# A minibinder against a bacterial GYD domain-containing protein

The binder covers two helical stretches of a bacterial GYD domain-containing protein, along with nearby loop residues. One stretch is largely polar, while the other exposes alanine, leucine and methionine.

Target sequence: MPIYITLYNWTDQGIHNVKDAPARIRQTCQSAEAGGGRVLGVFLTMGQYDLVAISEVPDDETYAASLLAQGMMGNVRSTSLRAFSEEEFEGIVGRLP

Starting binder, 81 residues: PSNLTDEEKAALSRRALEIPGAFEFFSGLSGASRDELVAKAVRFHRRAVDESDDPEYGGKPDVTLQSLFAAALSIARERNQ

Structure prediction before any mutation:
């Protein structure tokens, strides 16, 4: 199942209501499970990004839909990384000449 | 619980109608009608409210959107099985 790393920053709405963030994260995890994926981890981060999530999502279209839905909710802006597991990385390297 | 009142469905539907395009977006993702989305979403919404420390949580538009999204994903997955 494809792995994604999502790097978030709060919007003004998101930071003004930051006390709701743990509940919003729990809802996001439930949504991921409802869609056939799962959240592998969520971290409050210091530095350039405010949250980092690692998730498995069935396909790019479902992941894209989740980013759009999160944008409509108005609490975060995100940057996405499509990630490969260590095993997948080994397979990719094995194809090199 | 699974025996939700008509009032809860009506309240969630009213909140969703206040968000332009919300029903259209989640119906498109799921193939579900508004009634199907609301019926499934109220269950997710109730759980979200019960798990929140904010007494105003359930009235926020983003919570409504997230409950509809969970419903849309759940229905879409059921139909693909």
């Amino acid at each position: 199942m494809p792995i994604y790393i999502t790097l978030y920053n709060w919007t003004d709405q998101g930071i003004h209501n930051v006390k709701d963030a743990p509940a919003r994260i729990r809802q996001t995890c439930q949504s991921a499970e409802a869609g056939g994926g799962r959240v592998l981890g969520v971290f409050l981060t210091m530095g350039q990004y405010d949250l980092v999530a690692i998730s498995e999502v069935p396909d790019d279209e479902t992941y894209a839909a989740s980013l759009l839905a999160q944008g409509m909710m108005g609490n975060v802006r995100s940057t996405s990384l499509r990630a490969f597991s260590e095993e997948e990385f080994e397979g990719i390297v094995g194809r090199l000449p | 619980p699974s025996n939700l009142t008509d009032e809860e469905k009506a309240a969630l539907s009213r909140r969703a109608l206040e968000i332009p395009g919300a029903f259209e977006f989640f119906s498109g993702l799921s193939g579900a009608s508004r009634d199907e989305l609301v019926a499934k979403a109220v269950r997710f919404h109730r759980r979200a409210v019960d798990e929140s420390d904010d007494p105003e949580y359930g009235g926020k538009p983003d919570v409504t959107l997230q409950s509809l999204f969970a419903a849309a994903l759940s229905i879409a997955r059921e139909r693909n099985q």

All structures and effects on binding here are computed, not measured. Each step alters the working design, the best binder so far, and is compared with it. Substituted residues always belong to the binder.

## Helices 3 and 4 and the loop between them

Problem 1. Ala48, in helix 3, rests against target Gln27. Summarise the predicted binding consequence of Ala48→Glu.

Solution. Greatly reduced binding is predicted. The variant cannot be placed reliably, perhaps because a long, charged side chain does not fit where a methyl group sat.

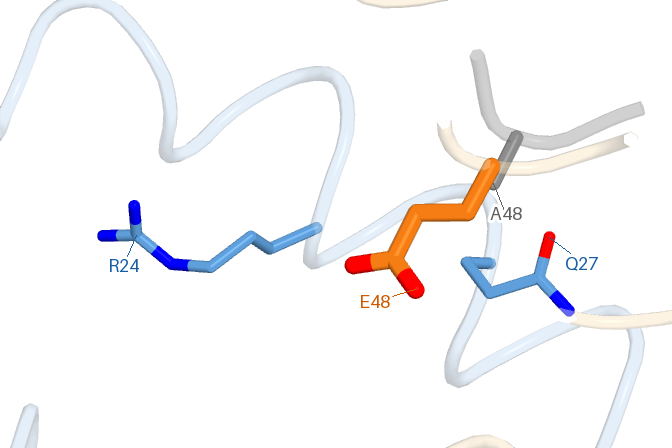
Ala48→Glu near target Arg24 and Gln27, with the old side chain gray, the new one orange and target residues blue. Throughout, dashed lines are the polar contacts of just the one model drawn; only those that persist from model to model count as bonds in the text.

Problem 2. Loop residue Ser52 grazes target Ala23 and Arg26. In helix 4, Leu65 meets target Met72 and Met73, and Leu73 meets target Ser31, Ala34 and Gly35. Should Ser52→Ala + Leu65→Tyr + Leu73→His bind more tightly or more loosely?

Solution. Far more loosely, by prediction, with no dependable arrangement. Replacing two leucines with polar rings may spoil the packing, though no substitution is isolated.

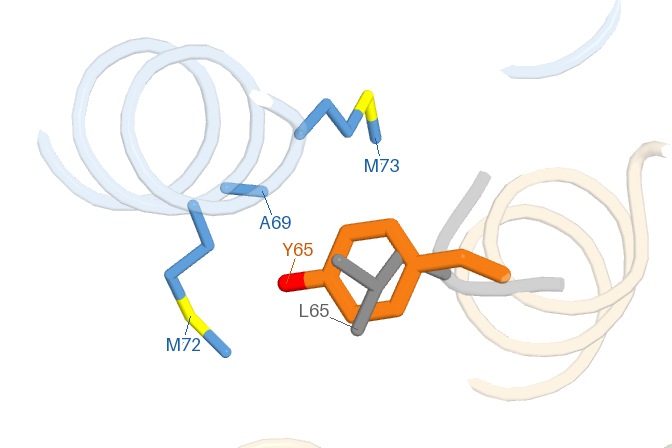
Leu65→Tyr overlaid on the working design's pose, near target Ala69, Met72 and Met73.

Problem 3. Loop residue Tyr57 lies across target Asp20, Ala23 and Gln27, hydrogen-bonding to Gln27 and the Arg24 backbone. Is Tyr57→Ala a predicted gain or loss?

Solution. Seemingly a large loss. The placement becomes uncertain, probably because alanine supplies neither the broad ring nor the hydrogen bonds.

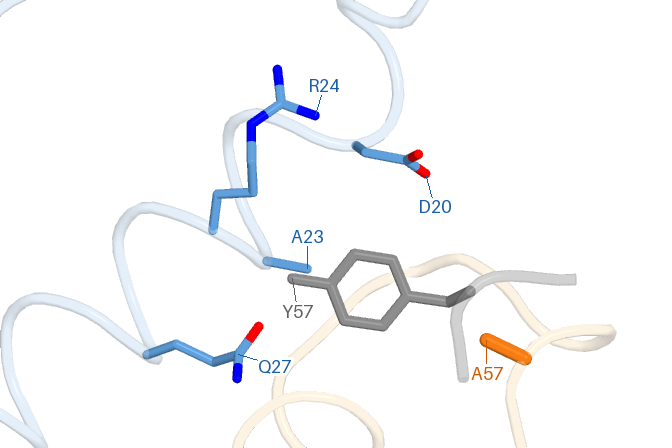
Tyr57→Ala overlaid on the working design's pose, near target Asp20, Ala23, Arg24 and Gln27.

Problem 4. Ala76, in helix 4, has no consistent target contact. Is Ala76→Arg expected to enhance binding?

Solution. Yes, predicted binding improves greatly. Arginine reaches target Glu61 and forms a salt bridge, and binder Val63 and Gln66 gain hydrogen bonds to target Gln27. Pairing with that acid likely steadies the helix. The working design now carries Arg76.

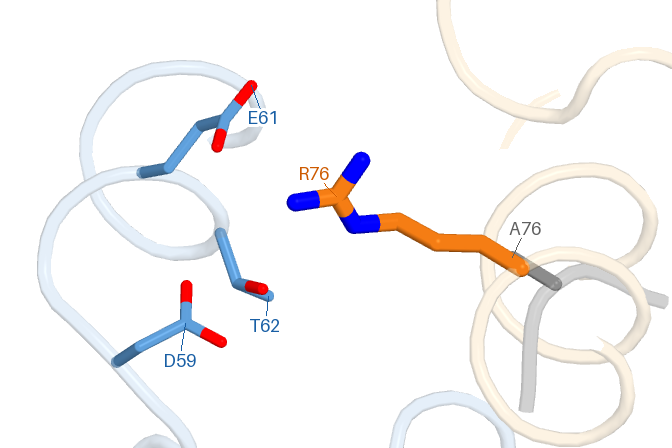
Ala76→Arg near target Asp59, Glu61 and Thr62.

Problem 5. Leu73 now leans on target Gly35. Sort Leu73→Ser by prediction: stronger binder, weaker binder or no change.

Solution. A much weaker binder, as modelled. Serine only brushes target Ser31, Ala34 and Gly35, suggesting that these small residues need a larger nonpolar partner.

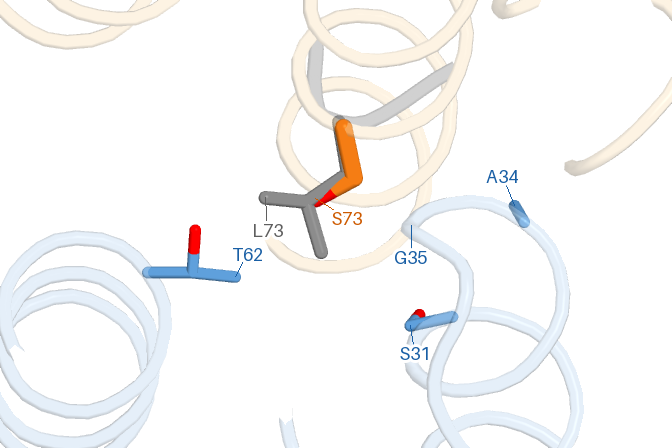
Leu73→Ser near target Ser31, Ala34, Gly35 and Thr62.

Problem 6. Ser74, in helix 4, just reaches target Ala34. How is predicted binding affected by Ser74→Asn?

Solution. Very negatively. Asparagine touches Ala34 and hydrogen-bonds to its backbone, but binder Tyr57 loses its bond to target Arg24, and binder Asp62 leaves target Met73. Accommodating the larger residue may shift the whole binder.

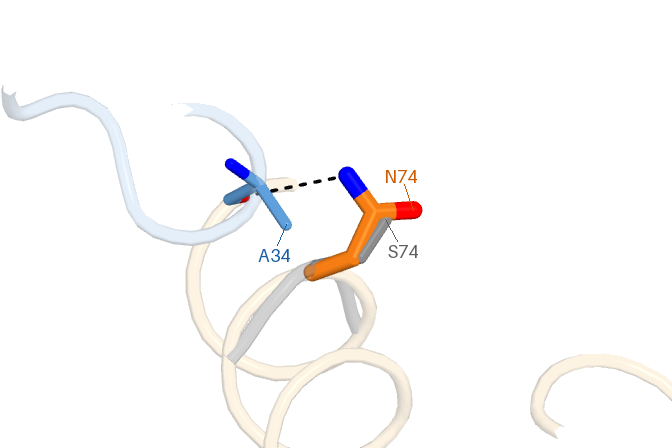
Ser74→Asn beside target Ala34.

## Helix 4 and its neighbours

Problem 7. Ser52 skims target Ala23. In helix 4, Phe69 covers target Ala65, Ser66, Ala69 and Met73, and Ala70 abuts target Ser31. Summarise the predicted effect of Ser52→Val + Phe69→Tyr + Ala70→Tyr.

Solution. Sharply reduced binding is predicted, with no trustworthy placement. All three side chains grow, so crowding is plausible.

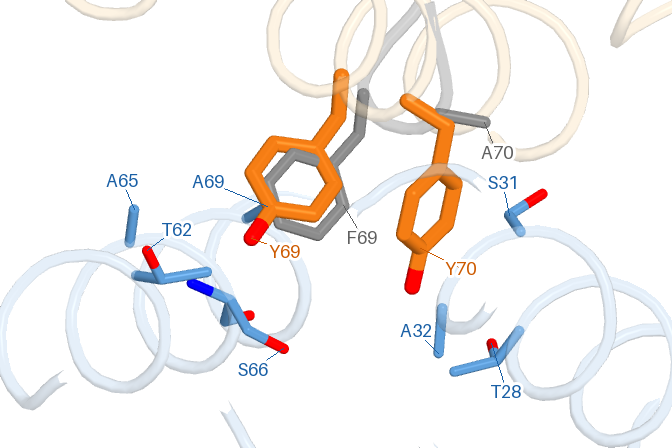
Phe69→Tyr + Ala70→Tyr near target Thr28, Ser31, Ala65, Ser66 and Ala69.

Problem 8. Phe26 in helix 2 touches target Ala69, Arg47 in helix 3 touches target Gln30, and Phe69 sits as before. Should Phe26→Met + Arg47→Gly + Phe69→Arg tighten or loosen binding?

Solution. It is predicted to loosen it greatly, leaving the complex unresolved. Arginine may suit the mostly nonpolar patch poorly, and glycine may destabilise helix 3.

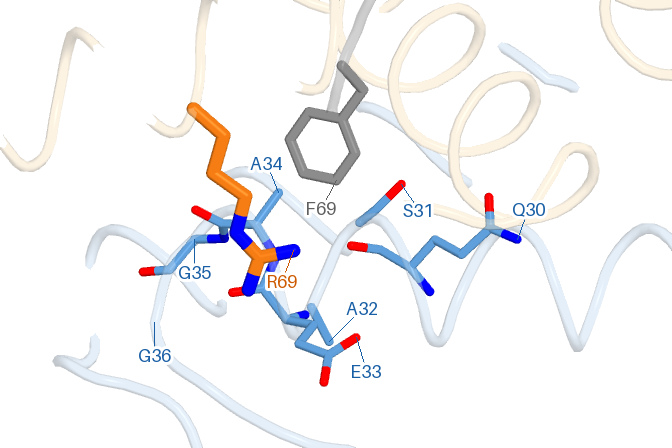
Phe69→Arg overlaid on the working design's pose, near target Gln30 through Gly36.

Problem 9. Glu51 in helix 3 hydrogen-bonds to target Arg26 and Gln30. Loop residue Lys60 pairs with target Asp20, close to the like charge of Arg24. Asp62 in helix 4 pairs with that arginine and contacts target Met73 and Asn75. Is Glu51→Tyr + Lys60→Ala + Asp62→Glu a predicted gain or loss?

Solution. Apparently a heavy loss. No convincing complex emerges, possibly because several polar links are disturbed together.

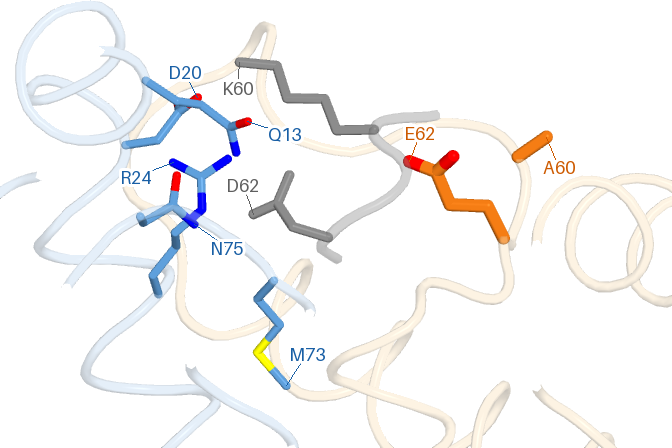
Asp62→Glu + Lys60→Ala overlaid on the working design's pose, near target Asp20, Arg24, Met73 and Asn75.

## The loop facing target Asp20

Problem 10. Asp54 and Lys60 both lie near target Asp20, one sharing its charge and the other forming a salt bridge. Leu65 meets target Met72 and Met73. Does Asp54→Asn + Lys60→Gln + Leu65→Phe enhance predicted binding?

Solution. No, it greatly reduces it. Both amides hydrogen-bond to Asp20, and Gln60 also bonds to target Arg24. Phe65 additionally reaches target Ala69, while binder Phe69 leaves target Met73. The lost salt bridge or the bulkier ring could be responsible.

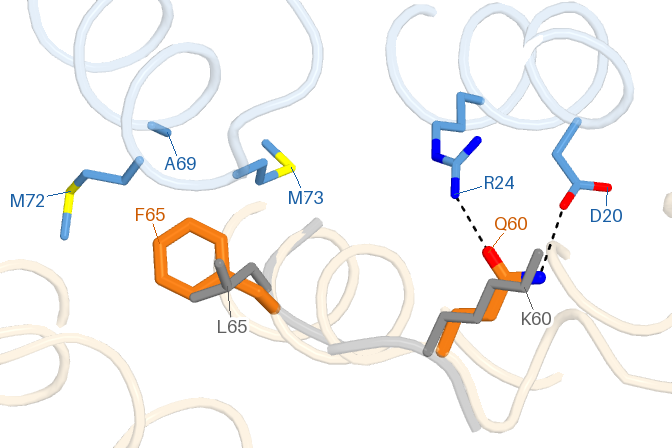
Leu65→Phe + Lys60→Gln near target Asp20, Arg24, Ala69, Met72 and Met73.

Problem 11. Tyr57 spans target Asp20, Ala23 and Arg24, with hydrogen bonds to Gln27 and the target backbone. Classify Tyr57→Asp as a predicted stronger, weaker or unchanged binder.

Solution. Far weaker in the model, and without a settled position. As with alanine, the missing ring is a likely cause, and aspartate may also repel Asp20.

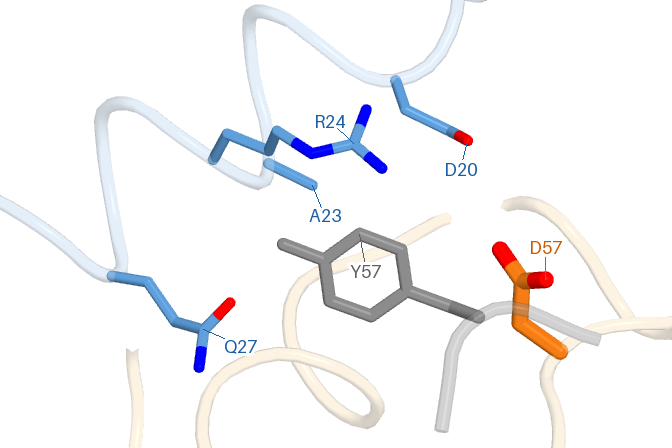
Tyr57→Asp overlaid on the working design's pose, near target Asp20, Ala23, Arg24 and Gln27.

Problem 12. Phe26 touches target Ala69, while Asp54 and Lys60 face target Asp20. How does predicted binding respond to Phe26→Leu + Asp54→Asn + Lys60→Arg?

Solution. Positively. Asn54 replaces a like-charge encounter with a hydrogen bond to Asp20, and Arg60 keeps the salt bridge while reaching target Asn17. Leu26 makes no lasting contact, binder Phe25 gains target Ala65, and binder Asp62 loses its salt bridge. Better complementarity around Asp20 may explain the gain, but Asn54 was not enough in step 10, and the credit cannot be divided. All three substitutions join the working design.

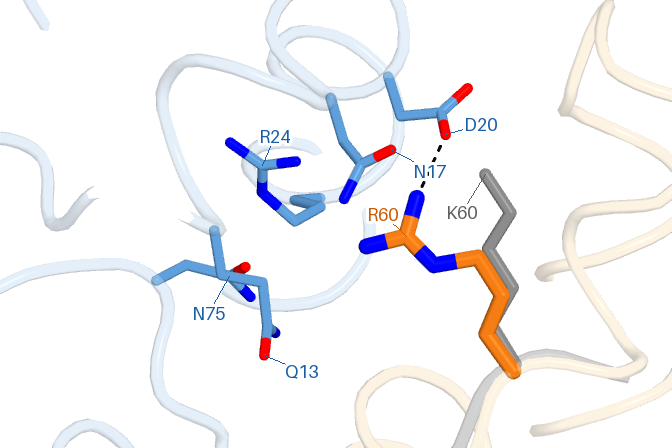
Lys60→Arg near target Asn17, Asp20 and Arg24.

## Helix 2 and the surrounding contacts

Problem 13. In helix 2, Ala22 grazes target Met72 and Leu29 meets target Ala65. Ala48 rests on target Gln27. Summarise the expected consequence of Ala22→Gly + Leu29→Gln + Ala48→Lys.

Solution. Much reduced binding is expected, and the placement is unreliable. Lysine may crowd position 48, as glutamate seemed to, though the helix 2 substitutions could also contribute.

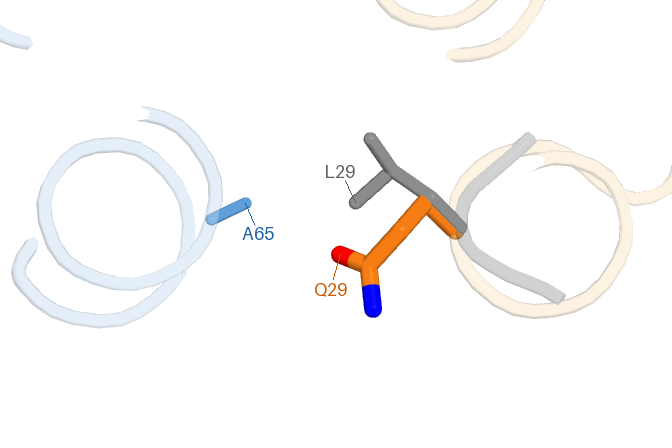
Leu29→Gln overlaid on the working design's pose, beside target Ala65.

Problem 14. Loop residue Glu56 has no regular target partner. Should Glu56→Asp bind more tightly or more loosely?

Solution. Neither; it is predicted to bind about as well. Aspartate keeps the charge and likewise stays clear of the target, although binder Gln66 loses hydrogen bonds to target Gln27 and Ser31. The working design keeps Glu56.

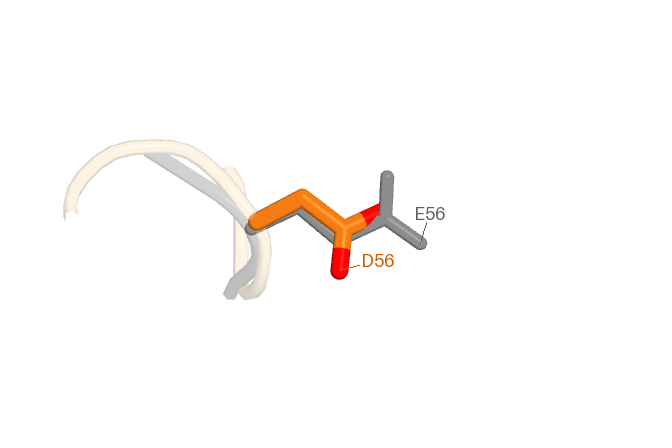
Glu56→Asp, with no target residue close enough to draw.

Problem 15. Phe25 in helix 2 covers target Ala65, Leu68, Ala69 and Met72, and Leu29 adjoins that Ala65. Gln66 in helix 4 hydrogen-bonds to target Gln27, Thr28 and Ser31 and touches Met73. Is Phe25→Tyr + Leu29→Lys + Gln66→Met a predicted gain or loss?

Solution. Seemingly a severe loss, with no credible arrangement. Together the substitutions put polar groups on a nonpolar patch and a nonpolar group among hydrogen-bonding partners, either of which could hurt.

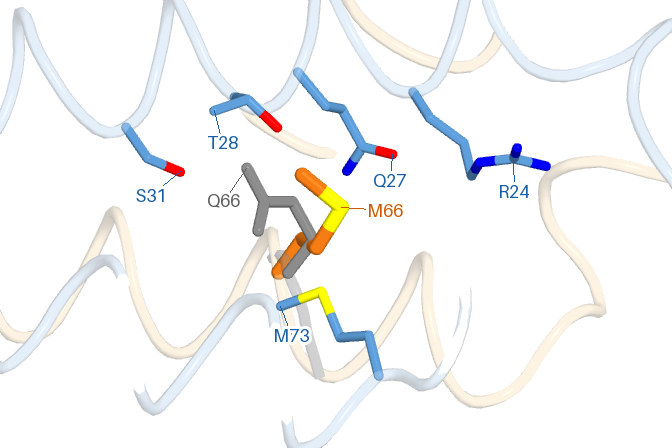
Gln66→Met near target Gln27, Thr28, Ser31 and Met73.

## Around target Gln27 and the methionines

Problem 16. Tyr57 and Gln66 both hydrogen-bond to target Gln27, and Arg60 pairs with target Asp20. Does Tyr57→Phe + Arg60→Asn + Gln66→Met improve predicted binding?

Solution. No, it falls steeply. Phe57 and Met66 still touch the target but form no hydrogen bonds, Asn60 loses contact, and binder Phe25 slips off most of its patch. Packing alone apparently cannot replace this set of polar links.

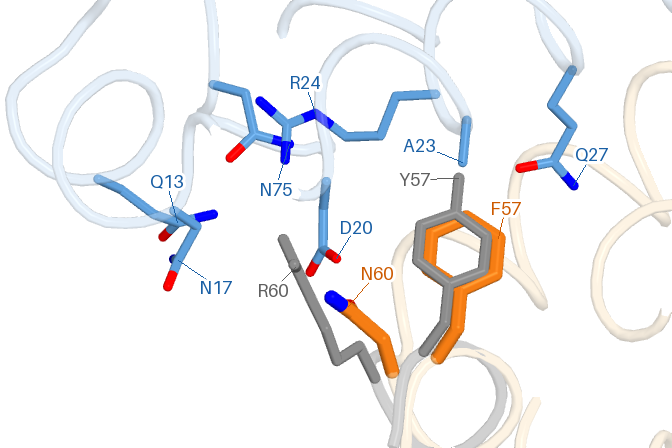
Tyr57→Phe + Arg60→Asn near target Asn17, Asp20, Ala23, Arg24 and Gln27.

Problem 17. Loop residue Ile19 brushes target Met72, Ser74 brushes target Ala34, and Gln66 bonds to target Gln27, Thr28 and Ser31. Is Ile19→Met + Gln66→Val + Ser74→His modelled as stronger, weaker or unchanged?

Solution. Much weaker, and its modelled position is doubtful. Valine cannot make the glutamine's side-chain bonds, and histidine may crowd position 74, as asparagine perhaps did.

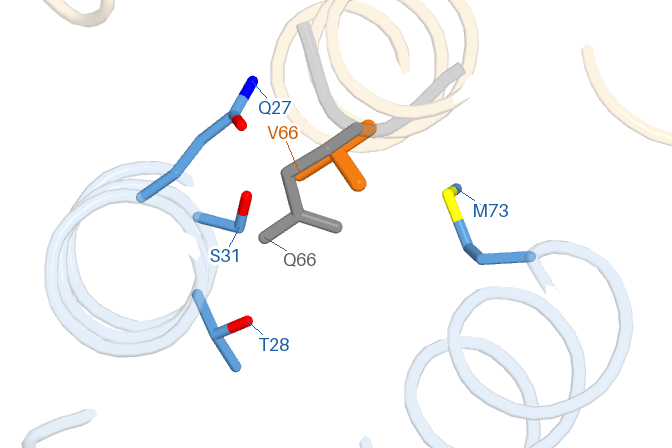
Gln66→Val near target Gln27, Thr28, Ser31 and Met73.

Problem 18. Pro20, in the loop before helix 2, lightly touches target Met72. How is predicted binding affected by Pro20→Leu?

Solution. Very negatively, with no clear placement. So slight a contact does not explain this; proline may hold the loop in shape.

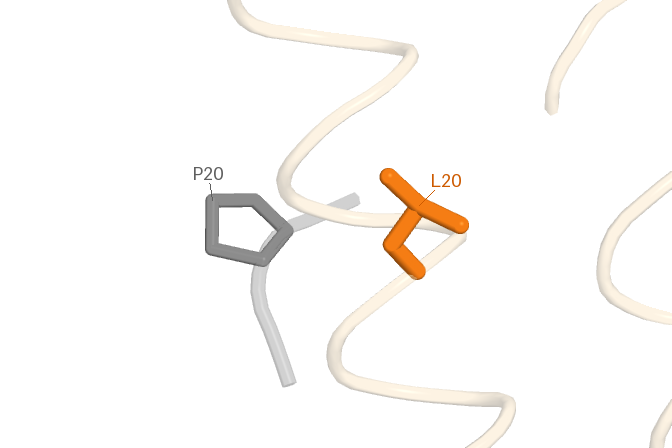
Pro20→Leu overlaid on the working design's pose, with no target residue close enough to draw.

Problem 19. Leu65 nestles against target Met72 and Met73. Summarise the predicted consequence of Leu65→Thr.

Solution. Reduced binding is predicted. Threonine retains only Met73, and binder Gln66 loses bonds to target Gln27 and Ser31. The shorter, more polar side chain probably cannot span both methionines. Leu65 stays.

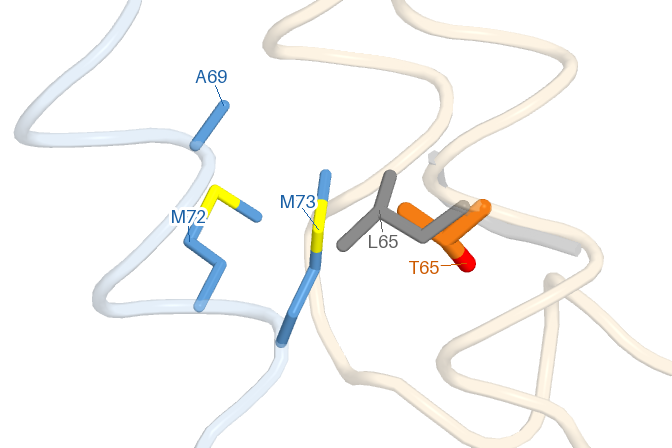
Leu65→Thr near target Ala69, Met72 and Met73.

## What this target wants from a binder

The best design comes from step 12 and carries Phe26→Leu + Asp54→Asn + Lys60→Arg + Ala76→Arg. It is predicted to bind far better than the start, with a confidently modelled interface.

Final binder: PSNLTDEEKAALSRRALEIPGAFEFLSGLSGASRDELVAKAVRFHRRAVDESDNPEYGGRPDVTLQSLFAAALSIRRERNQ

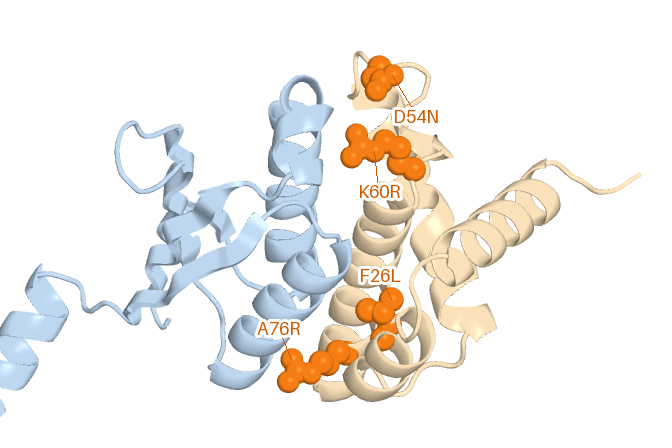
The final complex, with the target pale blue, the binder pale orange and side chains that differ from the start as orange spheres.

Among the binder's polar positions, the predictions favor Arg76 opposite target Glu61, the clearest single gain, and Tyr57 lying across the target helix near Gln27. They also favor neutral Asn54 with positive Arg60 around target Asp20, and Gln66 among target Gln27, Thr28 and Ser31, although these were only tested in combinations.

For nonpolar packing, they favor binder Leu65 against the target's methionines and Leu73 against target Gly35. Binder Phe25, Leu29 and Phe69 cover the patch around target Ala65 and Ala69, though their separate contributions are untested.

The predictions argue against enlarging binder Ala48 or Ser74, replacing Pro20, removing the Tyr57 ring, or exchanging the interface leucines for small polar residues. An added hydrogen bond is not favored when it comes at the expense of the fit elsewhere.